# Mutating an antibody Fv against bleomycin resistance protein

The target was a bleomycin resistance protein from Actinomycetota, a type of protein that sequesters the antibiotic bleomycin.

Target sequence: MMRRAFPVIYTRDVERAVDFYAGLLGFEEQYRFPAHGEAGYVGLRRDQADLGIVHESSPQQMIGATMGDGPRFELFVYVDDVDASIESMRTAGVTVLRAADDMPWGERVASVSDPDGNPVTLAAPTAASLP

Starting Fv: VH: QVQLQESGAELVRPGASVKLSCKASGYTFTSAEMNWVKQRPGQGLEWIGNIYPGDDETNYNQKFKDKATLTVDKSSNTAYIQLSSPTSEDSAVYYCTRGENGRSYWGQGTTLTVSA VL: DIQLTQSPALMSASPGEKVTMTCSASSSVDLLYWYQQKPRSSPKPWIYLTSRLASGVPARFSGSGSGTSYSLTISSMEAEDAATYYCQQITGSRITFGGGTKLELK

This is the structural model for those sequences.
């Protein structure tokens, strides 16, 4: 019987990924392993969404995987204010992949890169689209 | 990894324009703003402003808007602060600083002395 | 610009004491940092993103807070912790610093 599913990000540096997702995007750390020292795995949550962070050596050891060459997925994160978030993140040294822009479906979106080059899109309803 | 190397100490006469530099390495120079911070002897830290090397966009603390001009040279990965009409009030240590994925990195500081 | 007020401006602590200092913002800030500075030295990154310790910072330090209210805590004061501590914020593309808290060994 299946219970729940969530993505696991492979990273070159677990603590840098946690800096991004927890420190900058407000995911909350649920647990880490090992509990002390450098973690090899960190479990995060934002609202009801879980996100796993694991060092890229794990899939190499477990299944012989080689890291891929480009994005096949992105993370889509709703925030209160896309423009404010992008400005603060850029000042904190996050690469902006796409500046904030209003989309035809009524959301303002922008995209940033996590420390491993994974795209993360930030979104909020536009002021014009509010009822 | 991120390294910020500032220019050497300067002694200038009042009114003689001065330009300080900050050479960056260990990251993509155009991916984040370079910030400048002033600290007078025995005083706190003051943010002067920043510049985004990607498009030369600048933001200034209003206090320094008529005093400081921030520029970059992308070919040498170097940021500059030019101080116009220096006075003794401009004698301070000047730091360049920037973020990298949420962490903060600082240059070693450049001491500017404006002779009375 | 967002004003950061650090309290107290000056404090003393004996070895082993718990130390707490605060950084209050005039409006909500996005990102909050702490720096340690000793005499004749440049500021050192100490705590970044509210609660994350910079490399080499002892585990007795911790940071917390959100919105307009932030704190730095030392669980057990040591002589080497005597220094001035500055908070810094980033909101939008703008930065401000607090006025500092000078922590002395009693």
């Amino acid at each position: 019987m299946m219970r729940r599913a969530f993505p696991v990000i492979y990273t070159r540096d677990v603590e840098r990924a946690v800096d991004f997702y927890a420190g900058l995007l407000g995911f909350e750390e649920q647990y880490r392993f090992p509990a002390h020292g450098e973690a090899g795995y960190v479990g995060l949550r934002r609202d009801q969404a879980d996100l796993g962070i694991v060092h890229e050596s794990s899939p190499q050891q477990m299944i012989g995987a080689t890291m891929g060459d480009g994005p096949r997925f992105e993370l889509f994160v709703y925030v209160d204010d896309v423009d404010a978030s992008i400005e603060s993140m850029r000042t904190a040294g996050v690469t902006v992949l796409r500046a904030a822009d209003d989309m035809p479906w009524g959301e303002r979106v922008a995209s940033v890169s996590d420390p491993d080059g994974n795209p993360v899109t930030l979104a909020a309803p536009t002021a014009a689209s509010l009822p | 990894q991120v390294q910020l190397q500032e220019s050497g100490a300067e002694l200038v006469r009042p009114g003689a324009s001065v330009k300080l530099s900050c050479k960056a390495s260990g990251y993509t120079f155009t991916s984040a703003e370079m910030n400048w911070v002033k600290q007078r002897p025995g005083q706190g830290l003051e943010w002067i402003g920043n510049i985004y090397p990607g498009d030369d966009e600048t933001n200034y603390n209003q206090k320094f808007k008529d005093k400081a001009t921030l520029t970059v040279d992308k070919s040498s990965n170097t940021a500059y602060i030019q101080l116009s009409s220096p006075t003794s009030e401009d004698s301070a240590v000047y730091y360049c600083t920037r973020g990298e994925n949420g962490r903060s990195y600082w240059g070693q500081g450049t001491t500017l002395t404006v002779s009375a | 610009d967002i004003q950061l007020t650090q309290s107290p401006a000056l404090m003393s602590a004996s070895p082993g004491e718990k130390v707490t200092m605060t950084c209050s913002a005039s409006s909500s800030v996005d990102l909050l940092y702490w720096y340690q500075q000793k005499p004749r030295s440049s500021p050192k990154p100490w705590i970044y993103l509210t609660s994350r310790l910079a490399s080499g910072v002892p585990a007795r330090f911790s940071g917390s807070g959100s919105g307009t209210s932030y704190s730095l805590t030392i669980s057990s004061m040591e002589a080497e912790d005597a220094a001035t501590y500055y908070c810094q914020q980033i909101t939008g593309s703008r930065i401000t610093f607090g006025g500092g808290t000078k922590l002395e060994l009693k």

The site comprised two helical stretches, Glu15 to Leu24 and Glu87 to Ala92, along with the strand residue Arg32 and the loop residues Gly93, Val94 and Pro115. Binder residues are marked HC (heavy chain) or LC (light chain), and unmarked residues belong to the target. Numbering is sequential along each chain and follows no antibody scheme.

Every structure and binding outcome here was computed, not measured. Each mutant was compared with the current lead, initially the starting Fv.

## HC Y52W + HC E100I

HC Tyr52 in CDR-H2 rested against Arg90. HC Glu100 in CDR-H3 formed a salt bridge with Arg16 and a backbone hydrogen bond with Ala92. The mutant was predicted to bind far worse. It had no reliable pose, so lost charge pairing and extra bulk beside Arg90 both remained possible causes.

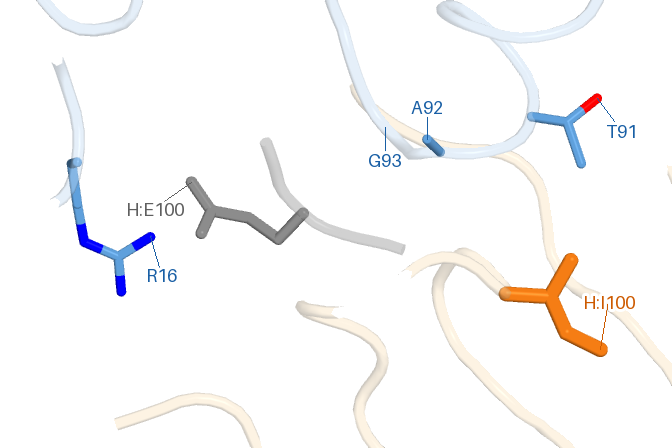
HC E100I, overlaid on the earlier pose near Arg16 and Ala92, with the old side chain gray, the new one orange and target residues blue. Throughout, dashed lines are the polar contacts of just the one model drawn; the text goes by what most predictions agree on, which may be fewer bonds.

## HC A32I + LC I90V

HC Ala32 in CDR-H1 touched Gly93, while LC Ile90 in CDR-L3 packed against Ser88, Thr91 and Ala92. Here the prediction was much weaker binding. The complex could not be modelled with confidence. Isoleucine may have crowded Gly93, or the shorter valine may have left a gap against the helix.

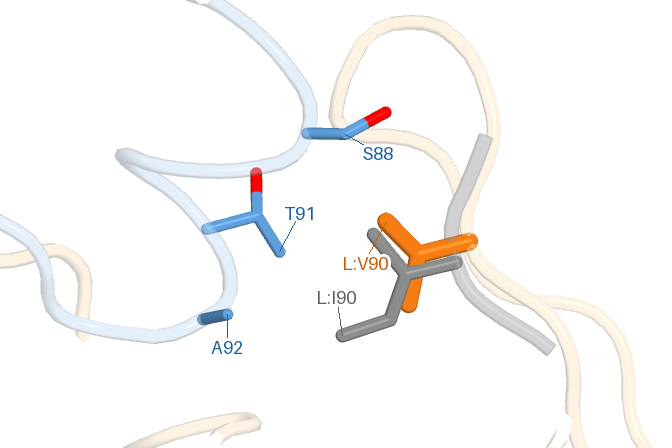
LC I90V, overlaid on the earlier pose near Ser88, Thr91 and Ala92.

## HC R98N + LC L31E

HC Arg98 in CDR-H3 only grazed Gly93, and LC Leu31 in CDR-L1 lay against Leu24 and Ser88. The pair seemed to diminish predicted affinity sharply. No dependable pose emerged. Burying a carboxylate against Leu24 would plausibly be costly, although losing the arginine could also have unsettled CDR-H3.

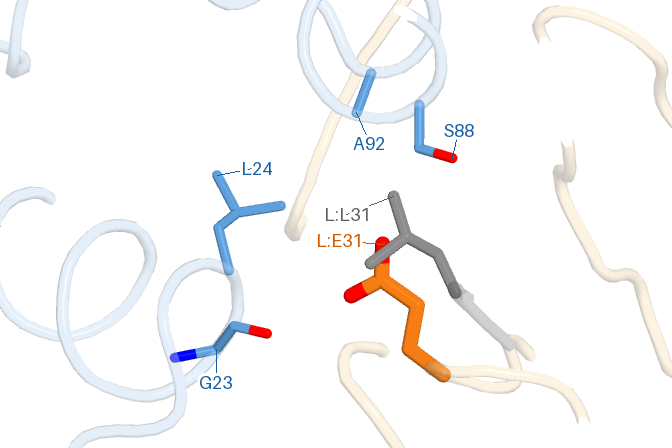
LC L31E, overlaid on the earlier pose near Leu24, Ser88 and Ala92.

## HC E33T + LC G92S

HC Glu33 in CDR-H1 paired with Arg90 and hydrogen-bonded to Thr91. The backbone of LC Gly92 in CDR-L3 hydrogen-bonded to Ser88. Predicted binding stayed about the same, and the lead was retained. HC Thr33 only brushed Arg90 and Thr91, while LC Ser92 kept a backbone bond to Ser88. The glutamate's salt bridge thus appeared dispensable, perhaps because HC Glu57 also paired with Arg90.

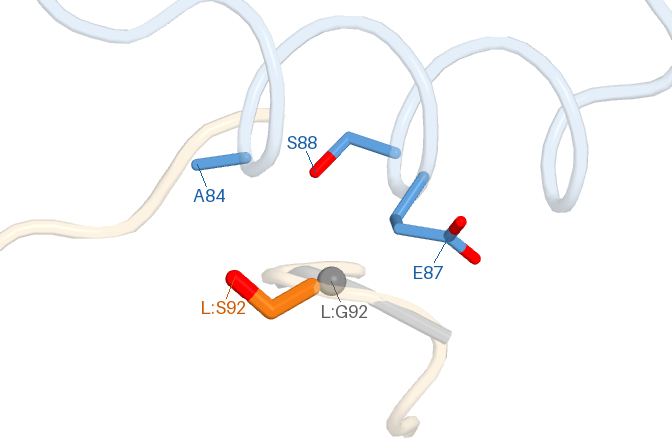
LC G92S beside Ala84, Glu87 and Ser88.

## HC E100Y + LC G92H

Aromatic rings replaced HC Glu100, the partner of Arg16, and LC Gly92, which sat against Ser88. This mutant was a far weaker binder than the current lead in the prediction. Its placement was uncertain. Histidine may have been too large where serine had fitted, and tyrosine could not supply the salt bridge.

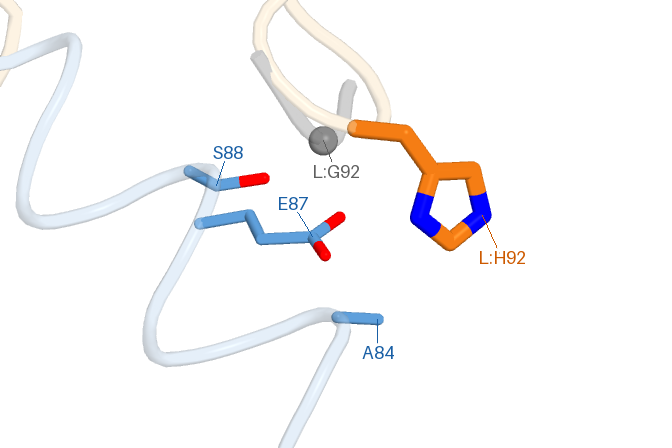
LC G92H, overlaid on the earlier pose near Ala84, Glu87 and Ser88.

## HC G99L + LC T91H

HC Gly99 in CDR-H3 lightly touched Thr91, Ala92 and Gly93, and LC Thr91 in CDR-L3 skimmed Ser88. These mutations helped predicted binding, and both were carried forward. HC Leu99 packed on Ala92, whereas LC His91 made no lasting target contact. Added nonpolar packing was a plausible reason, even as HC Glu33 lost its hydrogen bonds to Thr91, but an indirect effect of the histidine could not be excluded.

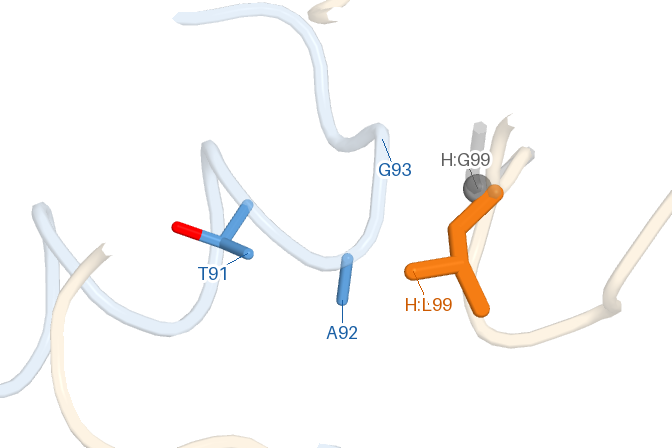
HC G99L beside Thr91, Ala92 and Gly93.

## HC L99T + LC Y48G

HC Leu99 covered Ala92, and the framework residue LC Tyr48 both packed against Asp19 and hydrogen-bonded to it. The mutant was expected to bind worse. HC Thr99 still touched Ala92 and added a backbone bond to Gly93, but LC Gly48 reached nothing on the target. Losing the tyrosine's hold on Asp19 may have outweighed that new bond.

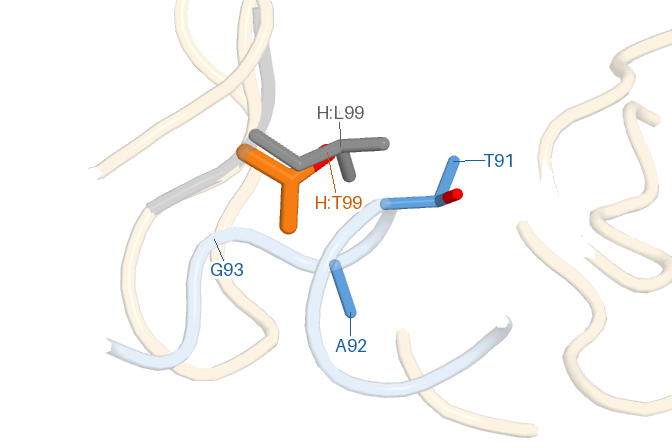
HC L99T beside Thr91, Ala92 and Gly93.

## LC L31Y + LC G92Y

In the current lead, LC Leu31 touched Leu24, and the LC Gly92 backbone bonded to Thr91. The computed result was a large drop in binding. LC Tyr31 spread across Leu24, Ser88 and Ala92, but LC Tyr92 lost the backbone bond and made only glancing contacts. LC Arg52 also lost its salt bridge to Glu15. As with histidine, a ring at LC 92 may have been too bulky, though the LC Tyr31 hydroxyl was another suspect.

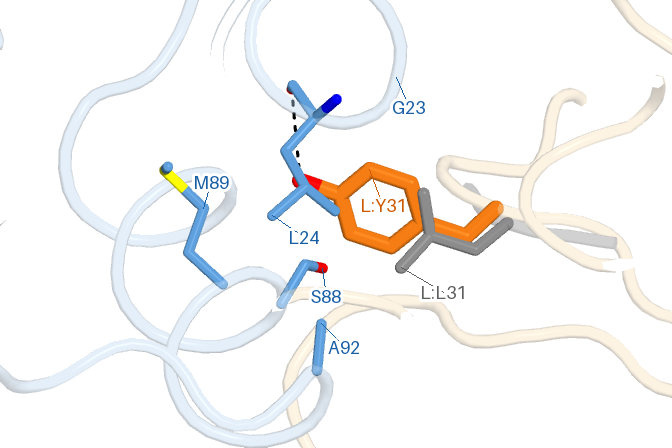
LC L31Y beside Leu24, Ser88, Met89 and Ala92.

## LC D30N + LC R52T

LC Asp30 in CDR-L1 rested on Ser88. LC Arg52 in CDR-L2 formed salt bridges with Glu15 and Asp19 and packed against Val18. The mutations appeared to reduce computed affinity greatly. No trustworthy pose was obtained. Removing a positive charge from this acidic patch seemed the likelier cause, though neither mutation was tested alone.

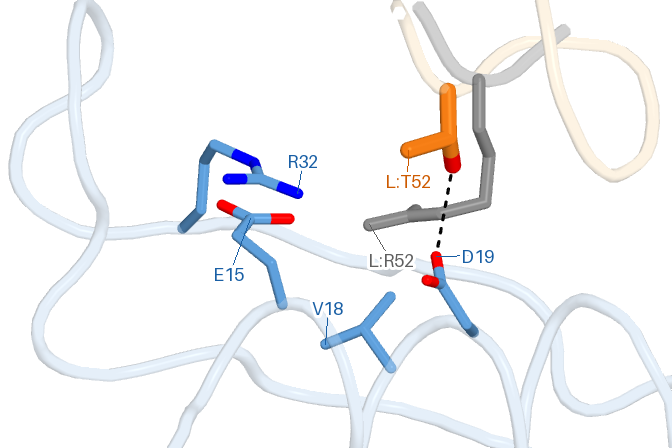
LC R52T near Glu15, Val18, Asp19 and Arg32.

## LC Y48L + LC S93T

LC Tyr48 hydrogen-bonded to Asp19, and LC Ser93 in CDR-L3 touched Glu87. For this mutant, modelled binding deteriorated. LC Thr93 preserved the Glu87 contact, but LC Leu48 lost touch with the target. As in the glycine mutant, HC Asn101 also lost its bond to the Arg16 backbone, suggesting that the tyrosine supported neighbouring contacts too.

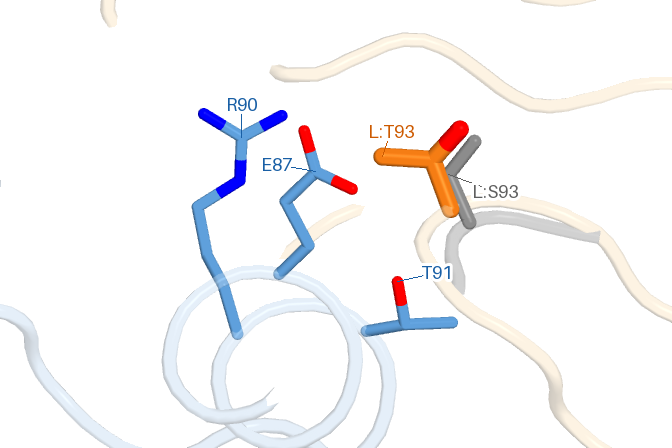
LC S93T beside Glu87, Arg90 and Thr91.

## HC R103H + LC L31A

HC Arg103 in CDR-H3 formed a salt bridge with Asp19, and LC Leu31 packed against Leu24. The mutant was computed to be much weaker than the current lead. HC His103 hydrogen-bonded to Arg16 and Asp19, while LC Ala31 fell short of the target. The new bonds probably could not repay the combined loss of charge pairing and hydrophobic contact.

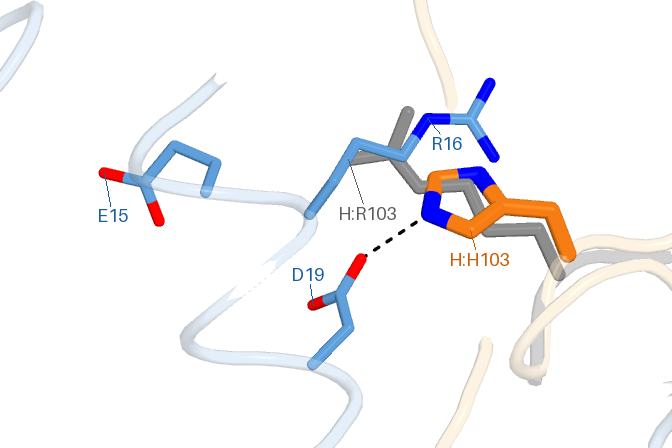
HC R103H beside Glu15, Arg16 and Asp19.

## HC L99S + LC L31T

Small polar residues replaced HC Leu99, over Ala92, and LC Leu31, against Leu24. This strongly hindered predicted binding. HC Ser99 still met Ala92, but LC Thr31 left Leu24 and only grazed Gly23. Hydrogen bonds gained elsewhere, to Thr91 and Ser88, apparently did not compensate for the reduced nonpolar surface.

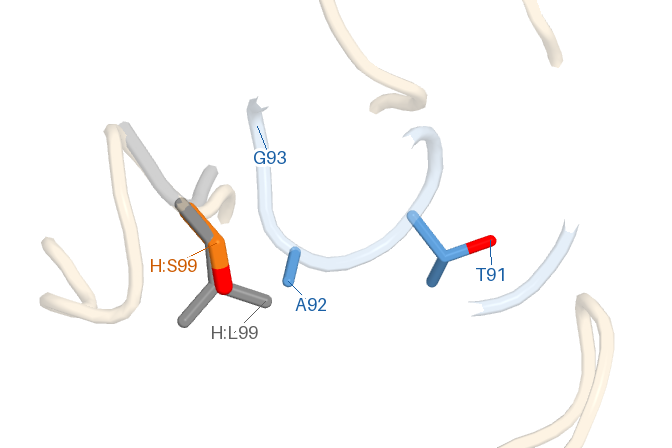
HC L99S beside Thr91, Ala92 and Gly93.

## HC A32Q + HC E33Y

By now HC Ala32 had no persistent target contact, and HC Glu33 retained just its salt bridge with Arg90. The mutant was predicted to bind better and became the current lead. HC Tyr33 packed against Arg90 and Thr91, while HC Gln32 brushed Gly93. HC Asp55 gained a salt bridge with Arg90, and HC Tyr105 hydrogen-bonded to Arg16 as HC Glu100 lost its pairing there. A ring against Arg90, with nearby acids meeting its charge, may explain the gain, although the two mutations were not separated.

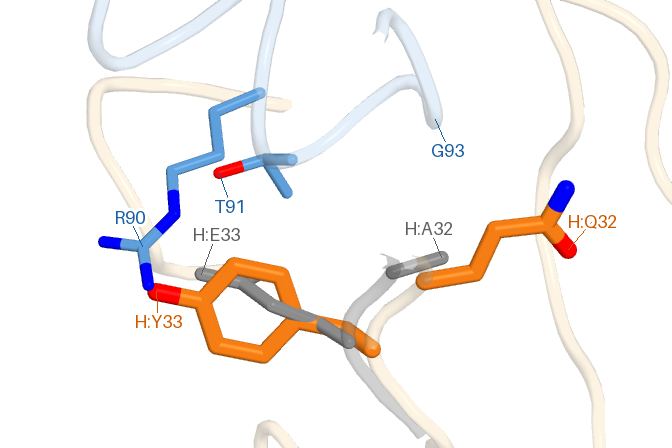
HC E33Y and HC A32Q beside Arg90, Thr91 and Gly93.

## HC N101M + LC R52M

HC Asn101 in CDR-H3 made backbone bonds to Ala92 and Gly93, and LC Arg52 paired with Glu15 and Asp19. The prediction here was weaker binding. HC Met101 kept those backbone bonds and added packing against Phe20, Val94, Asp114 and Pro115. LC Met52 touched only Ala22, so the lost salt bridges may have cost more than the added packing returned.

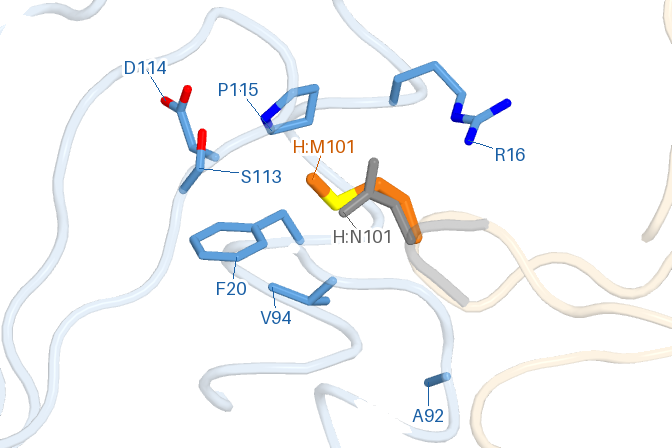
HC N101M beside Phe20, Ala92, Val94, Asp114 and Pro115.

## LC L31F + LC L32F

LC Leu31 packed against Leu24, while its CDR-L1 neighbour LC Leu32 had no regular contact with the target. The pair seemed to enhance predicted affinity, and both mutations were kept. LC Phe31 contacted Leu24, Ser88, Met89 and Ala92, spanning both helical stretches. A large, wholly nonpolar ring probably suited this patch, and the earlier tyrosine may have been undone by its hydroxyl or its partner mutation. LC Phe32 stayed off the target but could have helped indirectly.

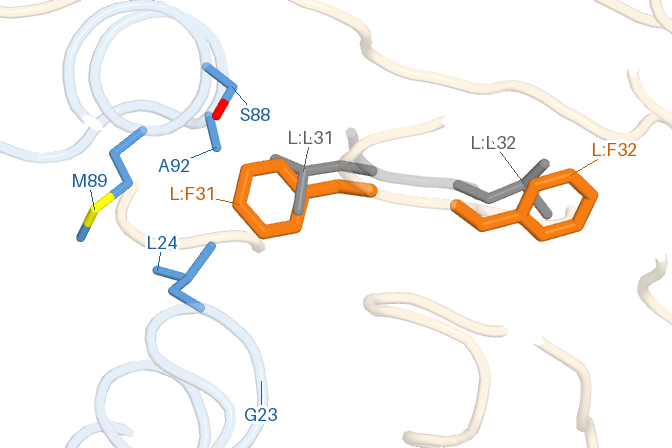
LC L31F and LC L32F near Leu24, Ser88, Met89 and Ala92.

## HC G102R + LC L49W

HC Gly102 in CDR-H3 made a backbone bond to Ala92, and LC Leu49 in CDR-L2 packed against Asp19, Gly23 and Leu24. Modelled binding deteriorated severely. HC Arg102 gained a salt bridge with Asp19, and LC Trp49 touched the same residues as the leucine. However, HC 101 and HC 102 both lost their backbone bonds to the target, suggesting that added bulk at either mutated position had displaced CDR-H3.

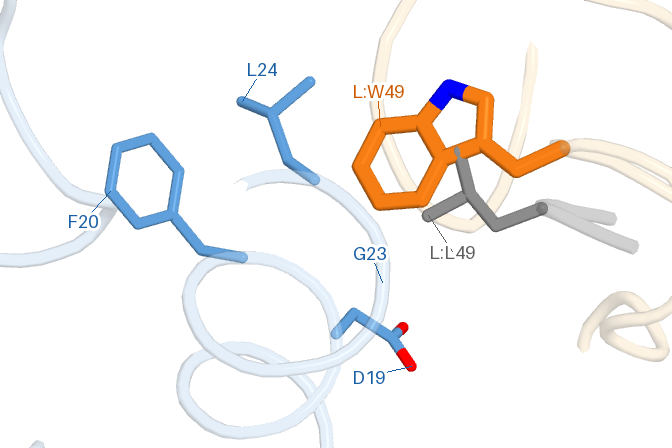
LC L49W beside Asp19, Phe20, Gly23 and Leu24.

## HC Y33F + LC R52K

HC Tyr33 lay against Arg90 and Thr91. LC Arg52 engaged Glu15, Val18 and Asp19, close to the like charge of Arg32. The mutant was about equal to the current lead in predicted binding and was not adopted. HC Phe33 kept the packing, suggesting that the hydroxyl mattered little. LC Lys52 retained only the Asp19 salt bridge, which, with less repulsion from Arg32, may have sufficed.

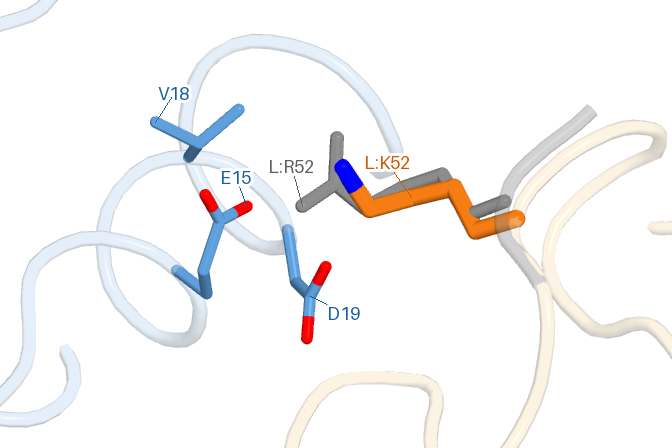
LC R52K beside Glu15, Val18 and Asp19.

## Final design and the target's preferences

The best design carried HC A32Q + HC E33Y + HC G99L + LC L31F + LC L32F + LC T91H. It had a confidently modelled interface and was predicted to bind far better than the starting Fv.

Final Fv: VH: QVQLQESGAELVRPGASVKLSCKASGYTFTSQYMNWVKQRPGQGLEWIGNIYPGDDETNYNQKFKDKATLTVDKSSNTAYIQLSSPTSEDSAVYYCTRLENGRSYWGQGTTLTVSA VL: DIQLTQSPALMSASPGEKVTMTCSASSSVDFFYWYQQKPRSSPKPWIYLTSRLASGVPARFSGSGSGTSYSLTISSMEAEDAATYYCQQIHGSRITFGGGTKLELK

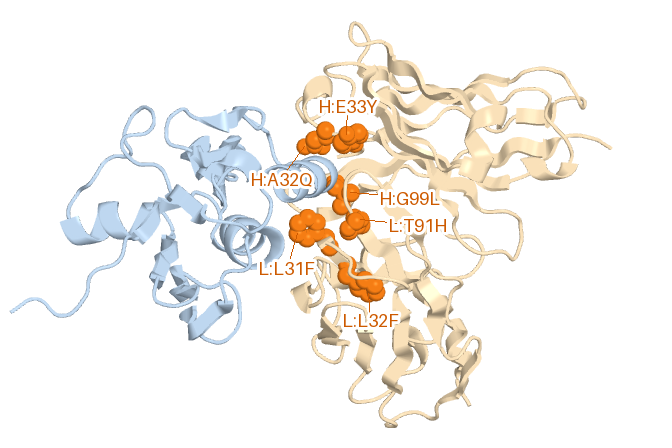
The final complex, with the target pale blue, the binder pale orange and side chains that differ from the start as orange spheres.

Because mutations came in pairs, the preferences at single positions are inferences. The predictions favored nonpolar packing: phenylalanine at LC 31 between Leu24 and Met89, leucine at HC 99 over Ala92, and an aromatic ring at HC 33 against Arg90 and Thr91. Around Asp19 they favored polar partners, namely arginine or lysine at LC 52, arginine at HC 103 and tyrosine at LC 48. HC Asp55 and HC Glu57 met the charge of Arg90, while the backbone of HC Asn101 and HC Gly102 held Ala92 and Gly93.

The predictions disfavored mutants with small or charged residues at LC 31, neutral residues at LC 52, no tyrosine at LC 48, rings at LC 92, or added bulk at HC 102 and LC 49 together. New contacts generally did not pay when the Asp19 interactions or the CDR-H3 backbone bonds were given up for them.